Substitutions in a minibinder against a halobacterial HEAT repeat protein

The target is a HEAT repeat domain-containing protein from Halobacteria.

Target sequence: MSSRTPEECIELALDESATESEREDAIHELEMANECDELDALVRRESLSDGLRQRALQALATPQCDTMLRRLAGEESLEPSLRQEAESILHERDDQ

Starting binder sequence: MSKRARYILEQVFQNIRNYIENKAEYIRLTKAGAKKKSINDYRKYYELSAKLIPKYYRDFLEEL

In silico complex, binder last:
Amino acid sequence: MSSRTPEECIELALDESATESEREDAIHELEMANECDELDALVRRESLSDGLRQRALQALATPQCDTMLRRLAGEESLEPSLRQEAESILHERDDQ
Amino acid sequence: MSKRARYILEQVFQNIRNYIENKAEYIRLTKAGAKKKSINDYRKYYELSAKLIPKYYRDFLEEL
């Protein structure tokens, strides 16, 4: 099966009738494609489970999405646990 | 060409660019004596792009 488009990945990640594995695969495809905006949208989606939101946040830990991850770490409207995780990811990368 | 095929082809080129940029940064940081963790991240990602280029190319051909 050919790679999914970003729109297909978002639809799948948000599909409550899909398996957890399929939803995680959609997030992984967004990660491989460096779709920083789409991953950011999933992190901010309050209807998404905490686990999938955390997976989307971890998917932003690429050089190409660094600016977005830093924005989320400073985003006061984001839940504190997600902000703290973004800060932890950045600290681990910036410990030089 | 279909929208899907066009998107997949764009991913081939994006990964070529990512490979070049991340490998250049890896080389620069290695010459500068940067911390091993910073260097390893850039190596990880240019190696990933090297794997994704042929994957997306095969998917592109299947989509045509």

Every structure and every effect on binding described here comes from computation rather than measurement.

Problem: What does N18L+K35R do to the starting binder?

Solution: It is predicted to be neutral, and the starting design remains the parent. In binder helix 1, Leu18 gives up asparagine's hydrogen bond to target Asn34 and its packing against Gln64. In the binder's loop, Arg35 preserves a hydrogen bond to the target's Asp95 backbone. Binder Gln14 gains one to the target's Ala33 backbone, perhaps offsetting the loss.

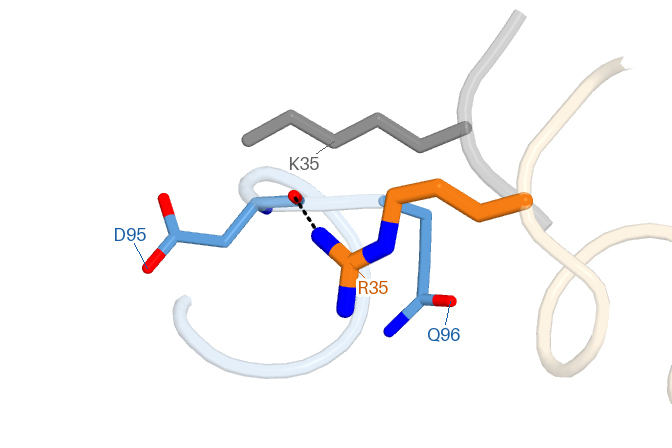
K35R beside target Asp95 and Gln96, with the old side chain gray, the new one orange and target residues blue. In every panel, a dashed line is a polar contact in that particular model; the text goes by what most predictions agree on, which may be fewer bonds.

Problem: How does Y56F+D59A+E63A, in helix 2, fare?

Solution: It is predicted to impair binding severely, with no reliable placement on the target. In the parent, Tyr56 rests against target Ser3, while binder Asp59 and Glu63 hydrogen-bond to target Ser3 and Ser2, respectively. Removing their polar groups probably releases the target's N-terminus.

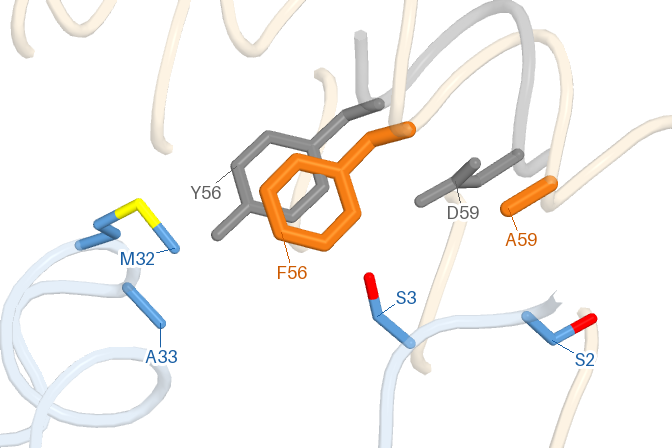
Y56F and D59A near target Ser2, Ser3, Met32 and Ala33.

Problem: What follows from D41E+Y42F+Y56R?

Solution: The mutant comes out far behind in the prediction, and its position is uncertain. Binder Asp41 and Tyr42 hardly engage the target, so suspicion falls on replacing the ring beside target Ser3 with a flexible, charged arginine.

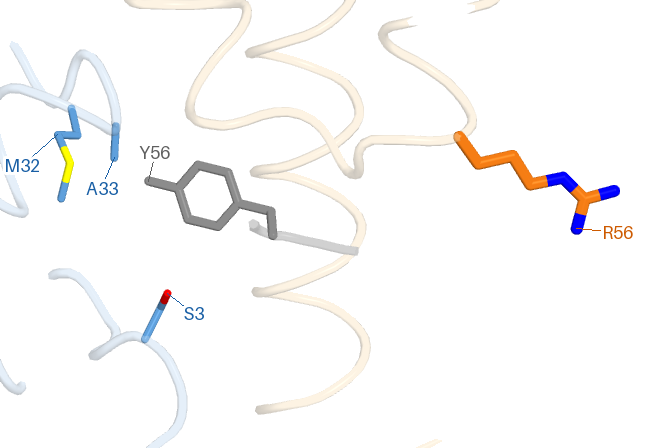
Y56R, overlaid on the parent's pose, with target Ser3, Met32 and Ala33.

Problem: How does R4N+Y42M compare with the parent?

Solution: It is predicted to bind much more weakly, and no convincing complex emerges. Arg4, in binder helix 1, forms a salt bridge with target Glu8 and a hydrogen bond to the Ser3 backbone. Shorter, uncharged asparagine probably cannot do the same, though Y42M may contribute.

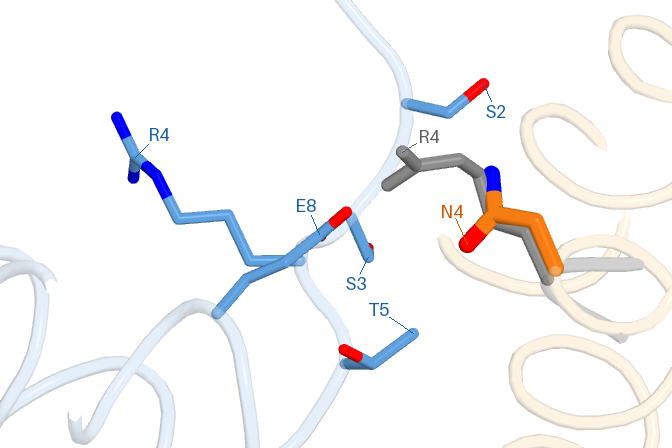
R4N, overlaid on the parent's pose, with target Ser3, Thr5 and Glu8.

Problem: What happens with K35Y+K37N?

Solution: The pair is predicted to be tolerated, without a gain, so it is not kept. Binder Tyr35 loses lysine's hydrogen bond to target Asp95, and binder position 37 only grazes the target before and after. Neither lysine seems essential in this parent.

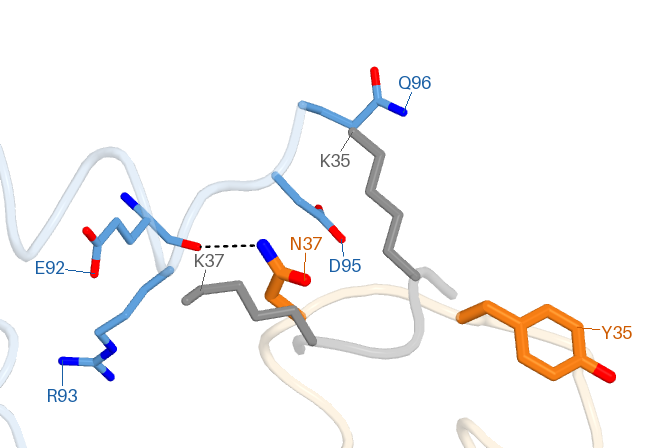
K35Y and K37N near target Glu92, Arg93, Asp95 and Gln96.

Problem: What is the effect of R17E+S38A+D41Y?

Solution: It is predicted to improve binding greatly, and this mutant becomes the parent. In helix 2, Asp41 only brushes target Arg93, whereas Tyr41 packs against target Pro63 and Arg93 and hydrogen-bonds to the backbone of Ala61 and Thr62. Binder Asn22 also meets target Pro63, while binder Tyr45 loses its bond to target Ala61. Since binder positions 17 and 38 make little or no contact, tyrosine's reach, ring and hydroxyl offer the likeliest explanation, although no mutant isolates it.

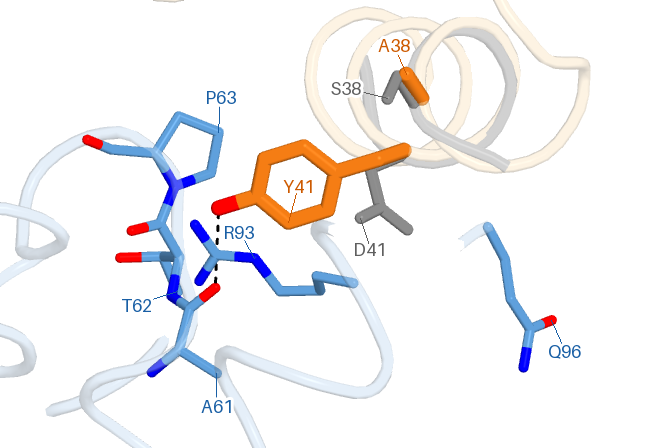
D41Y and S38A with target Ala61, Thr62, Pro63, Arg93 and Gln96.

Problem: How does this parent respond to R4I+D59T?

Solution: The pair is predicted to be highly damaging, leaving the binding arrangement unresolved. Isoleucine cannot reproduce binder Arg4's salt bridge to target Glu8, and threonine may fail to match binder Asp59's hydrogen bonds to target Ser3.

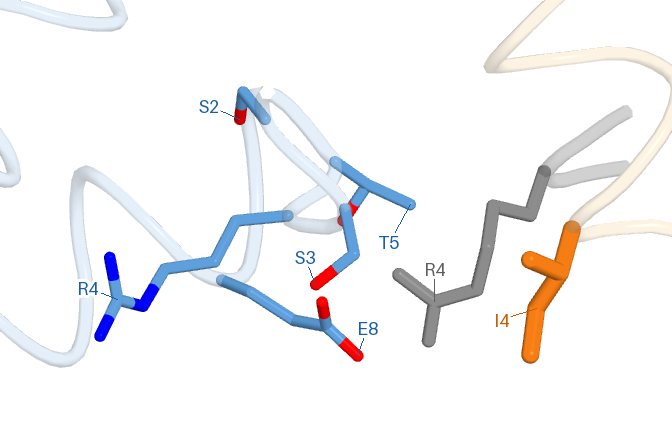
R4I near target Ser3, Thr5 and Glu8.

Problem: What does K37A+Y41H+L52P do?

Solution: It is predicted to be strongly deleterious, with no dependable model of the complex. In this parent, Lys37 forms a salt bridge with target Glu92, and binder Leu52 lies against target Met32. The mutant removes that charge, shortens the ring-bearing side chain at 41 and puts a helix-breaking proline into helix 2. Any of these could be responsible.

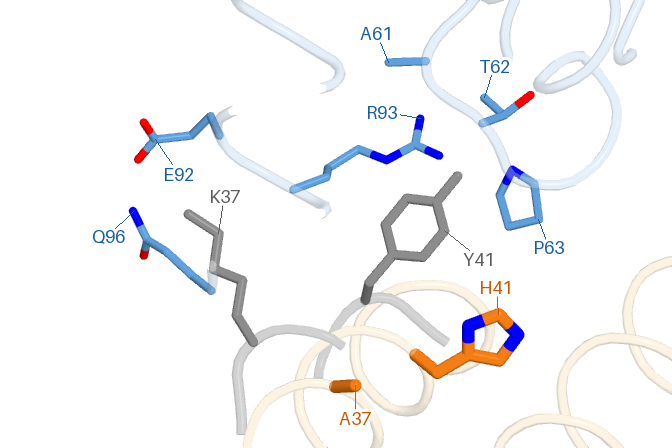
Y41H and K37A, overlaid on the parent's pose, with target Pro63, Glu92, Arg93 and Gln96.

Problem: Where does N22D+Y45W land?

Solution: It comes out about level in the prediction, so the parent stays. Binder Asp22 adds a hydrogen bond to target Gln64. Binder Trp45 retains the packing against target Thr62 and Pro63 and also reaches Glu31. These extra contacts bring no evident advantage.

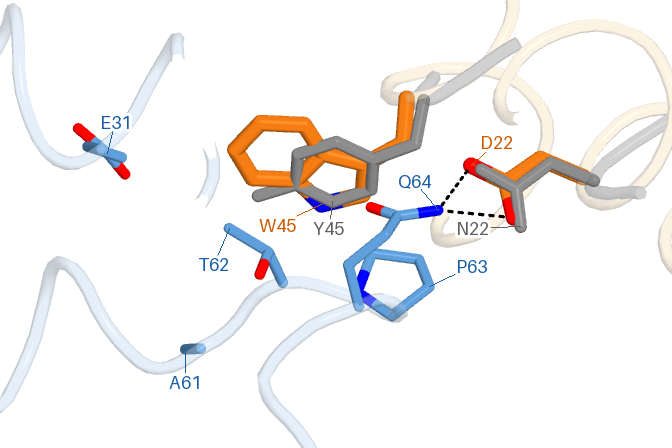
Y45W and N22D with target Glu31, Thr62, Pro63 and Gln64.

Problem: What about Y45W+D59H?

Solution: This mutant is predicted to bind far more weakly. Binder His59 touches target Met1 but abandons aspartate's hydrogen bonds to Ser3, and binder Leu52 loses contact with target Met32. Because Y45W is tolerated alongside N22D, D59H is the likelier cause.

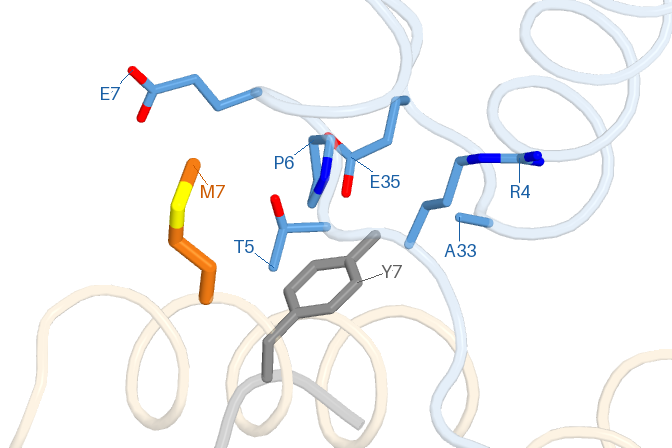
Y7M, a substitution in the next mutant, near target Thr5, Pro6 and Glu35.

Problem: How does Y7M+N18S, in helix 1, perform?

Solution: It is predicted to impair binding sharply, and the binder cannot be placed with confidence. Binder Tyr7 lies against target Thr5 and Pro6 and hydrogen-bonds to Glu35. Methionine has neither ring nor hydroxyl, a plausible cause, though the shorter Ser18 may also lose hold of target Gln64.

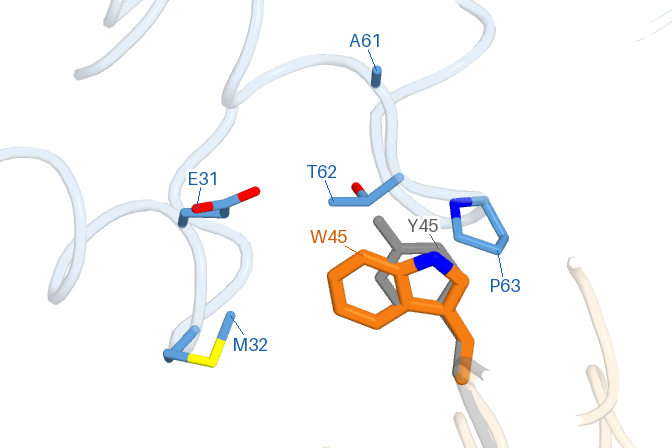
Y45W, from the preceding mutant, with target Glu31, Met32, Thr62 and Pro63.

Problem: What comes of K35I+K55R?

Solution: The pair is predicted to be very damaging, with no trustworthy bound structure. The parent's Lys35 contacts target Gln96, and its Lys55 hydrogen-bonds to target Ser3. Branched isoleucine or bulkier arginine may fit poorly, but the contacts do not explain so large an effect.

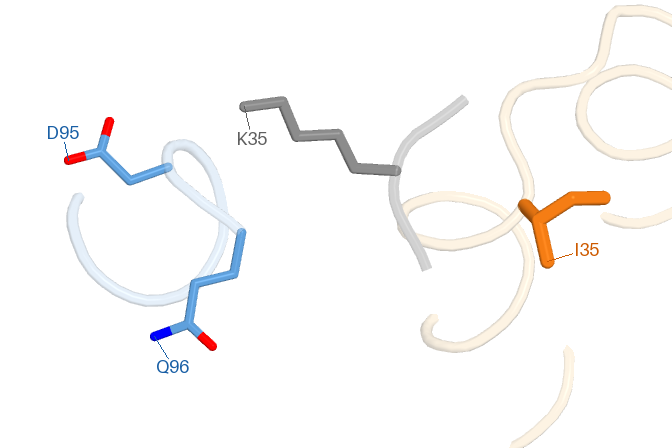
K35I, overlaid on the parent's pose, with target Asp95 and Gln96.

Problem: How does Y42Q+E47K, in helix 2, fare?

Solution: It comes out ahead in the prediction and becomes the parent. Binder Gln42 makes less contact with target Pro63 than tyrosine does, and binder position 47 has no steady partner either way, so contacts do not explain the gain. Added positive charge may suit this acidic target.

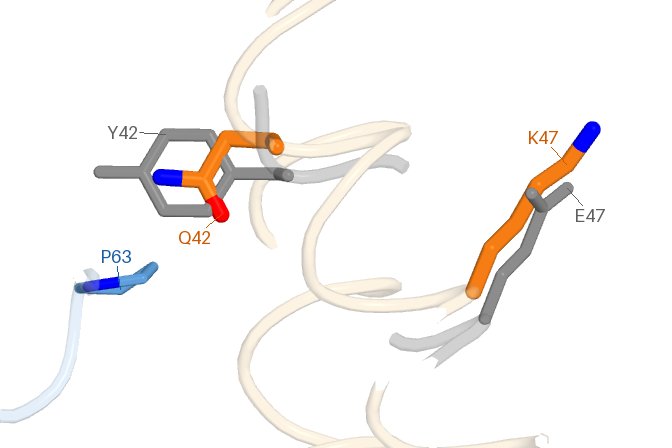
Y42Q and E47K with target Pro63.

Problem: What does N18H+A34K change?

Solution: It is predicted to be strongly deleterious, and the mutant's orientation is unclear. Binder Asn18 nestles against target Gln64, where a histidine ring may be awkward. Binder Ala34 has no lasting contact, though lysine could alter its loop.

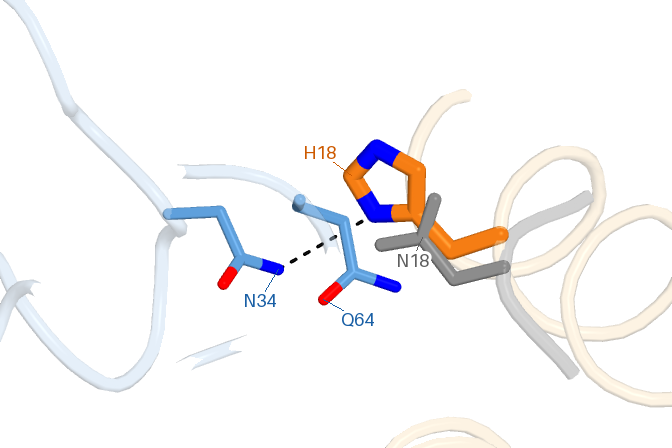
N18H beside target Asn34 and Gln64.

Problem: What is the outcome of R4K+D59Y?

Solution: The mutant is predicted to bind more weakly. Binder Lys4 hydrogen-bonds to the target's Ser3 backbone but, despite its charge, lacks the salt bridge to Glu8. Binder Tyr59 lies along target Met1 to Ser3 without aspartate's hydrogen bonds, and binder Ile8, Lys55 and Tyr56 all lose contact with that serine. Packing seems a poor replacement for these polar links.

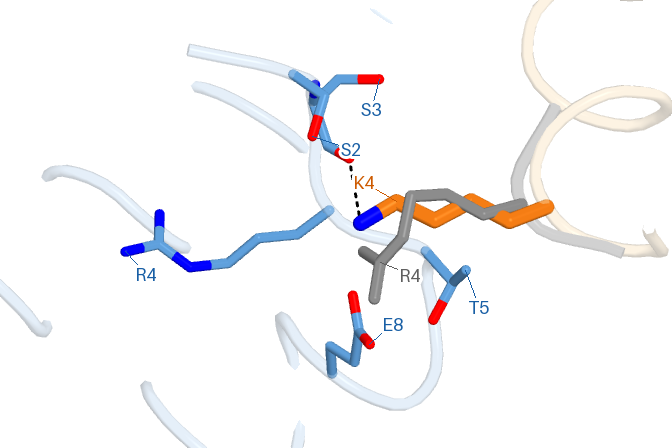
R4K with target Ser3, Thr5 and Glu8.

Problem: How does Y45F+Y56F+Y57F compare?

Solution: It comes out far behind in the prediction, without a credible docked arrangement. The parent's Tyr45 packs against target Thr62 and Pro63, its Tyr56 meets target Ser3, and its Tyr57 has no steady partner. Phenylalanine keeps each ring, so these contacts leave the cost of removing the hydroxyls unexplained.

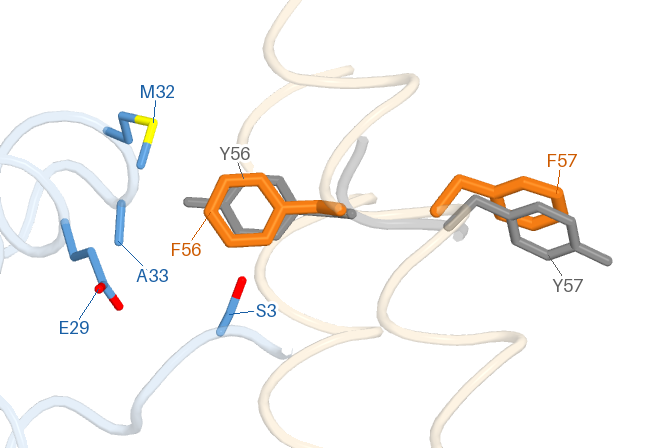
Y56F and Y57F, overlaid on the parent's pose, with target Ser3, Glu29, Met32 and Ala33.

Problem: What results from Y7R+A38E+Y41W?

Solution: It is predicted to impair binding greatly, and no clear binding mode appears. Binder Tyr7 and Tyr41 each combine packing against a target proline with hydrogen bonding, which arginine and tryptophan probably cannot copy in the same geometry. Binder Glu38 also adds negative charge near an acidic target.

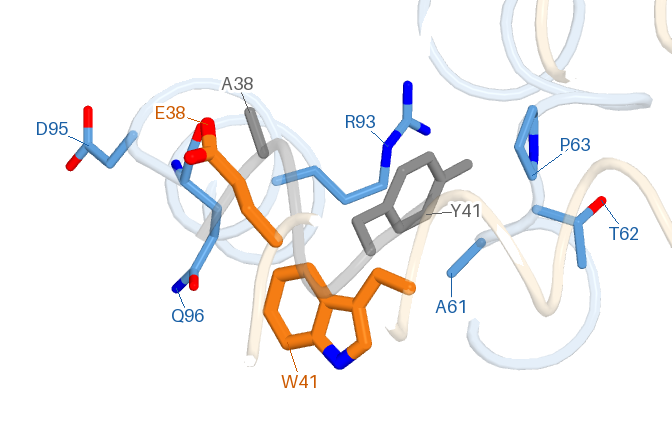
Y41W and A38E near target Ala61, Thr62, Pro63, Arg93 and Asp95.

Problem: What does Q11F+N18Y+K35W do?

Solution: It is predicted to bind much more weakly, with its placement in doubt. Binder Gln11, Asn18 and Lys35 sit against target Ala33, Gln64 and the Asp95–Gln96 tail, respectively. Large rings may crowd these mostly polar sites, though tyrosine at 35 is tolerated in the starting design.

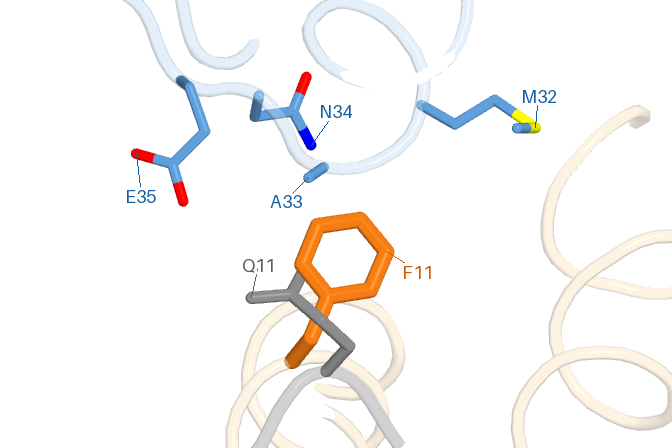
Q11F, overlaid on the parent's pose, with target Met32, Ala33, Asn34 and Glu35.

The best design overall carries R17E+S38A+D41Y+Y42Q+E47K and is predicted to bind far more tightly than the start.

Final sequence: MSKRARYILEQVFQNIENYIENKAEYIRLTKAGAKKKAINYQRKYYKLSAKLIPKYYRDFLEEL

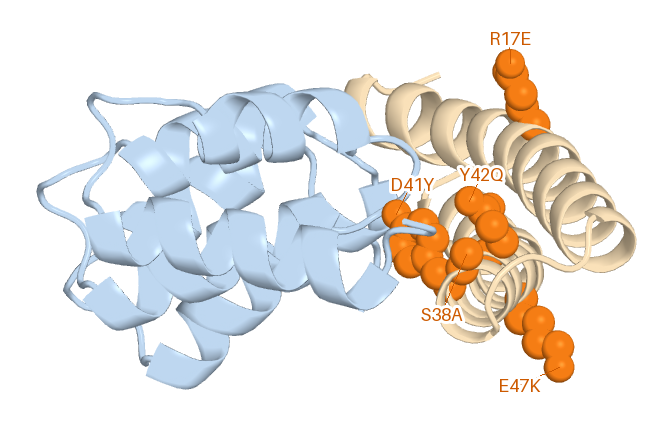
The whole final complex, with the target pale blue, the binder pale orange and side chains that differ from the start as orange spheres.

The predictions favor a binder that holds both the target's N-terminal region and its Pro63 loop. At the first site, they favor binder Arg4 for the salt bridge to target Glu8, binder Tyr7 against target Pro6 and Glu35, and binder Asp59 for hydrogen bonds to target Ser3, supported by the binder's Lys55, Tyr56 and Glu63. At the second, they favor tyrosine at binder position 41, offering both a ring and a hydroxyl, with tyrosine or tryptophan at 45. Binder Leu52 supplies a nonpolar partner for target Met32, and the Gln42 and Lys47 pair is preferred despite making little contact.

The predictions argue against replacing binder Arg4 or Asp59, stripping hydroxyls from several tyrosines, putting proline in helix 2 or placing rings at position 18. Because every mutant combines substitutions, these preferences for individual positions remain inferences.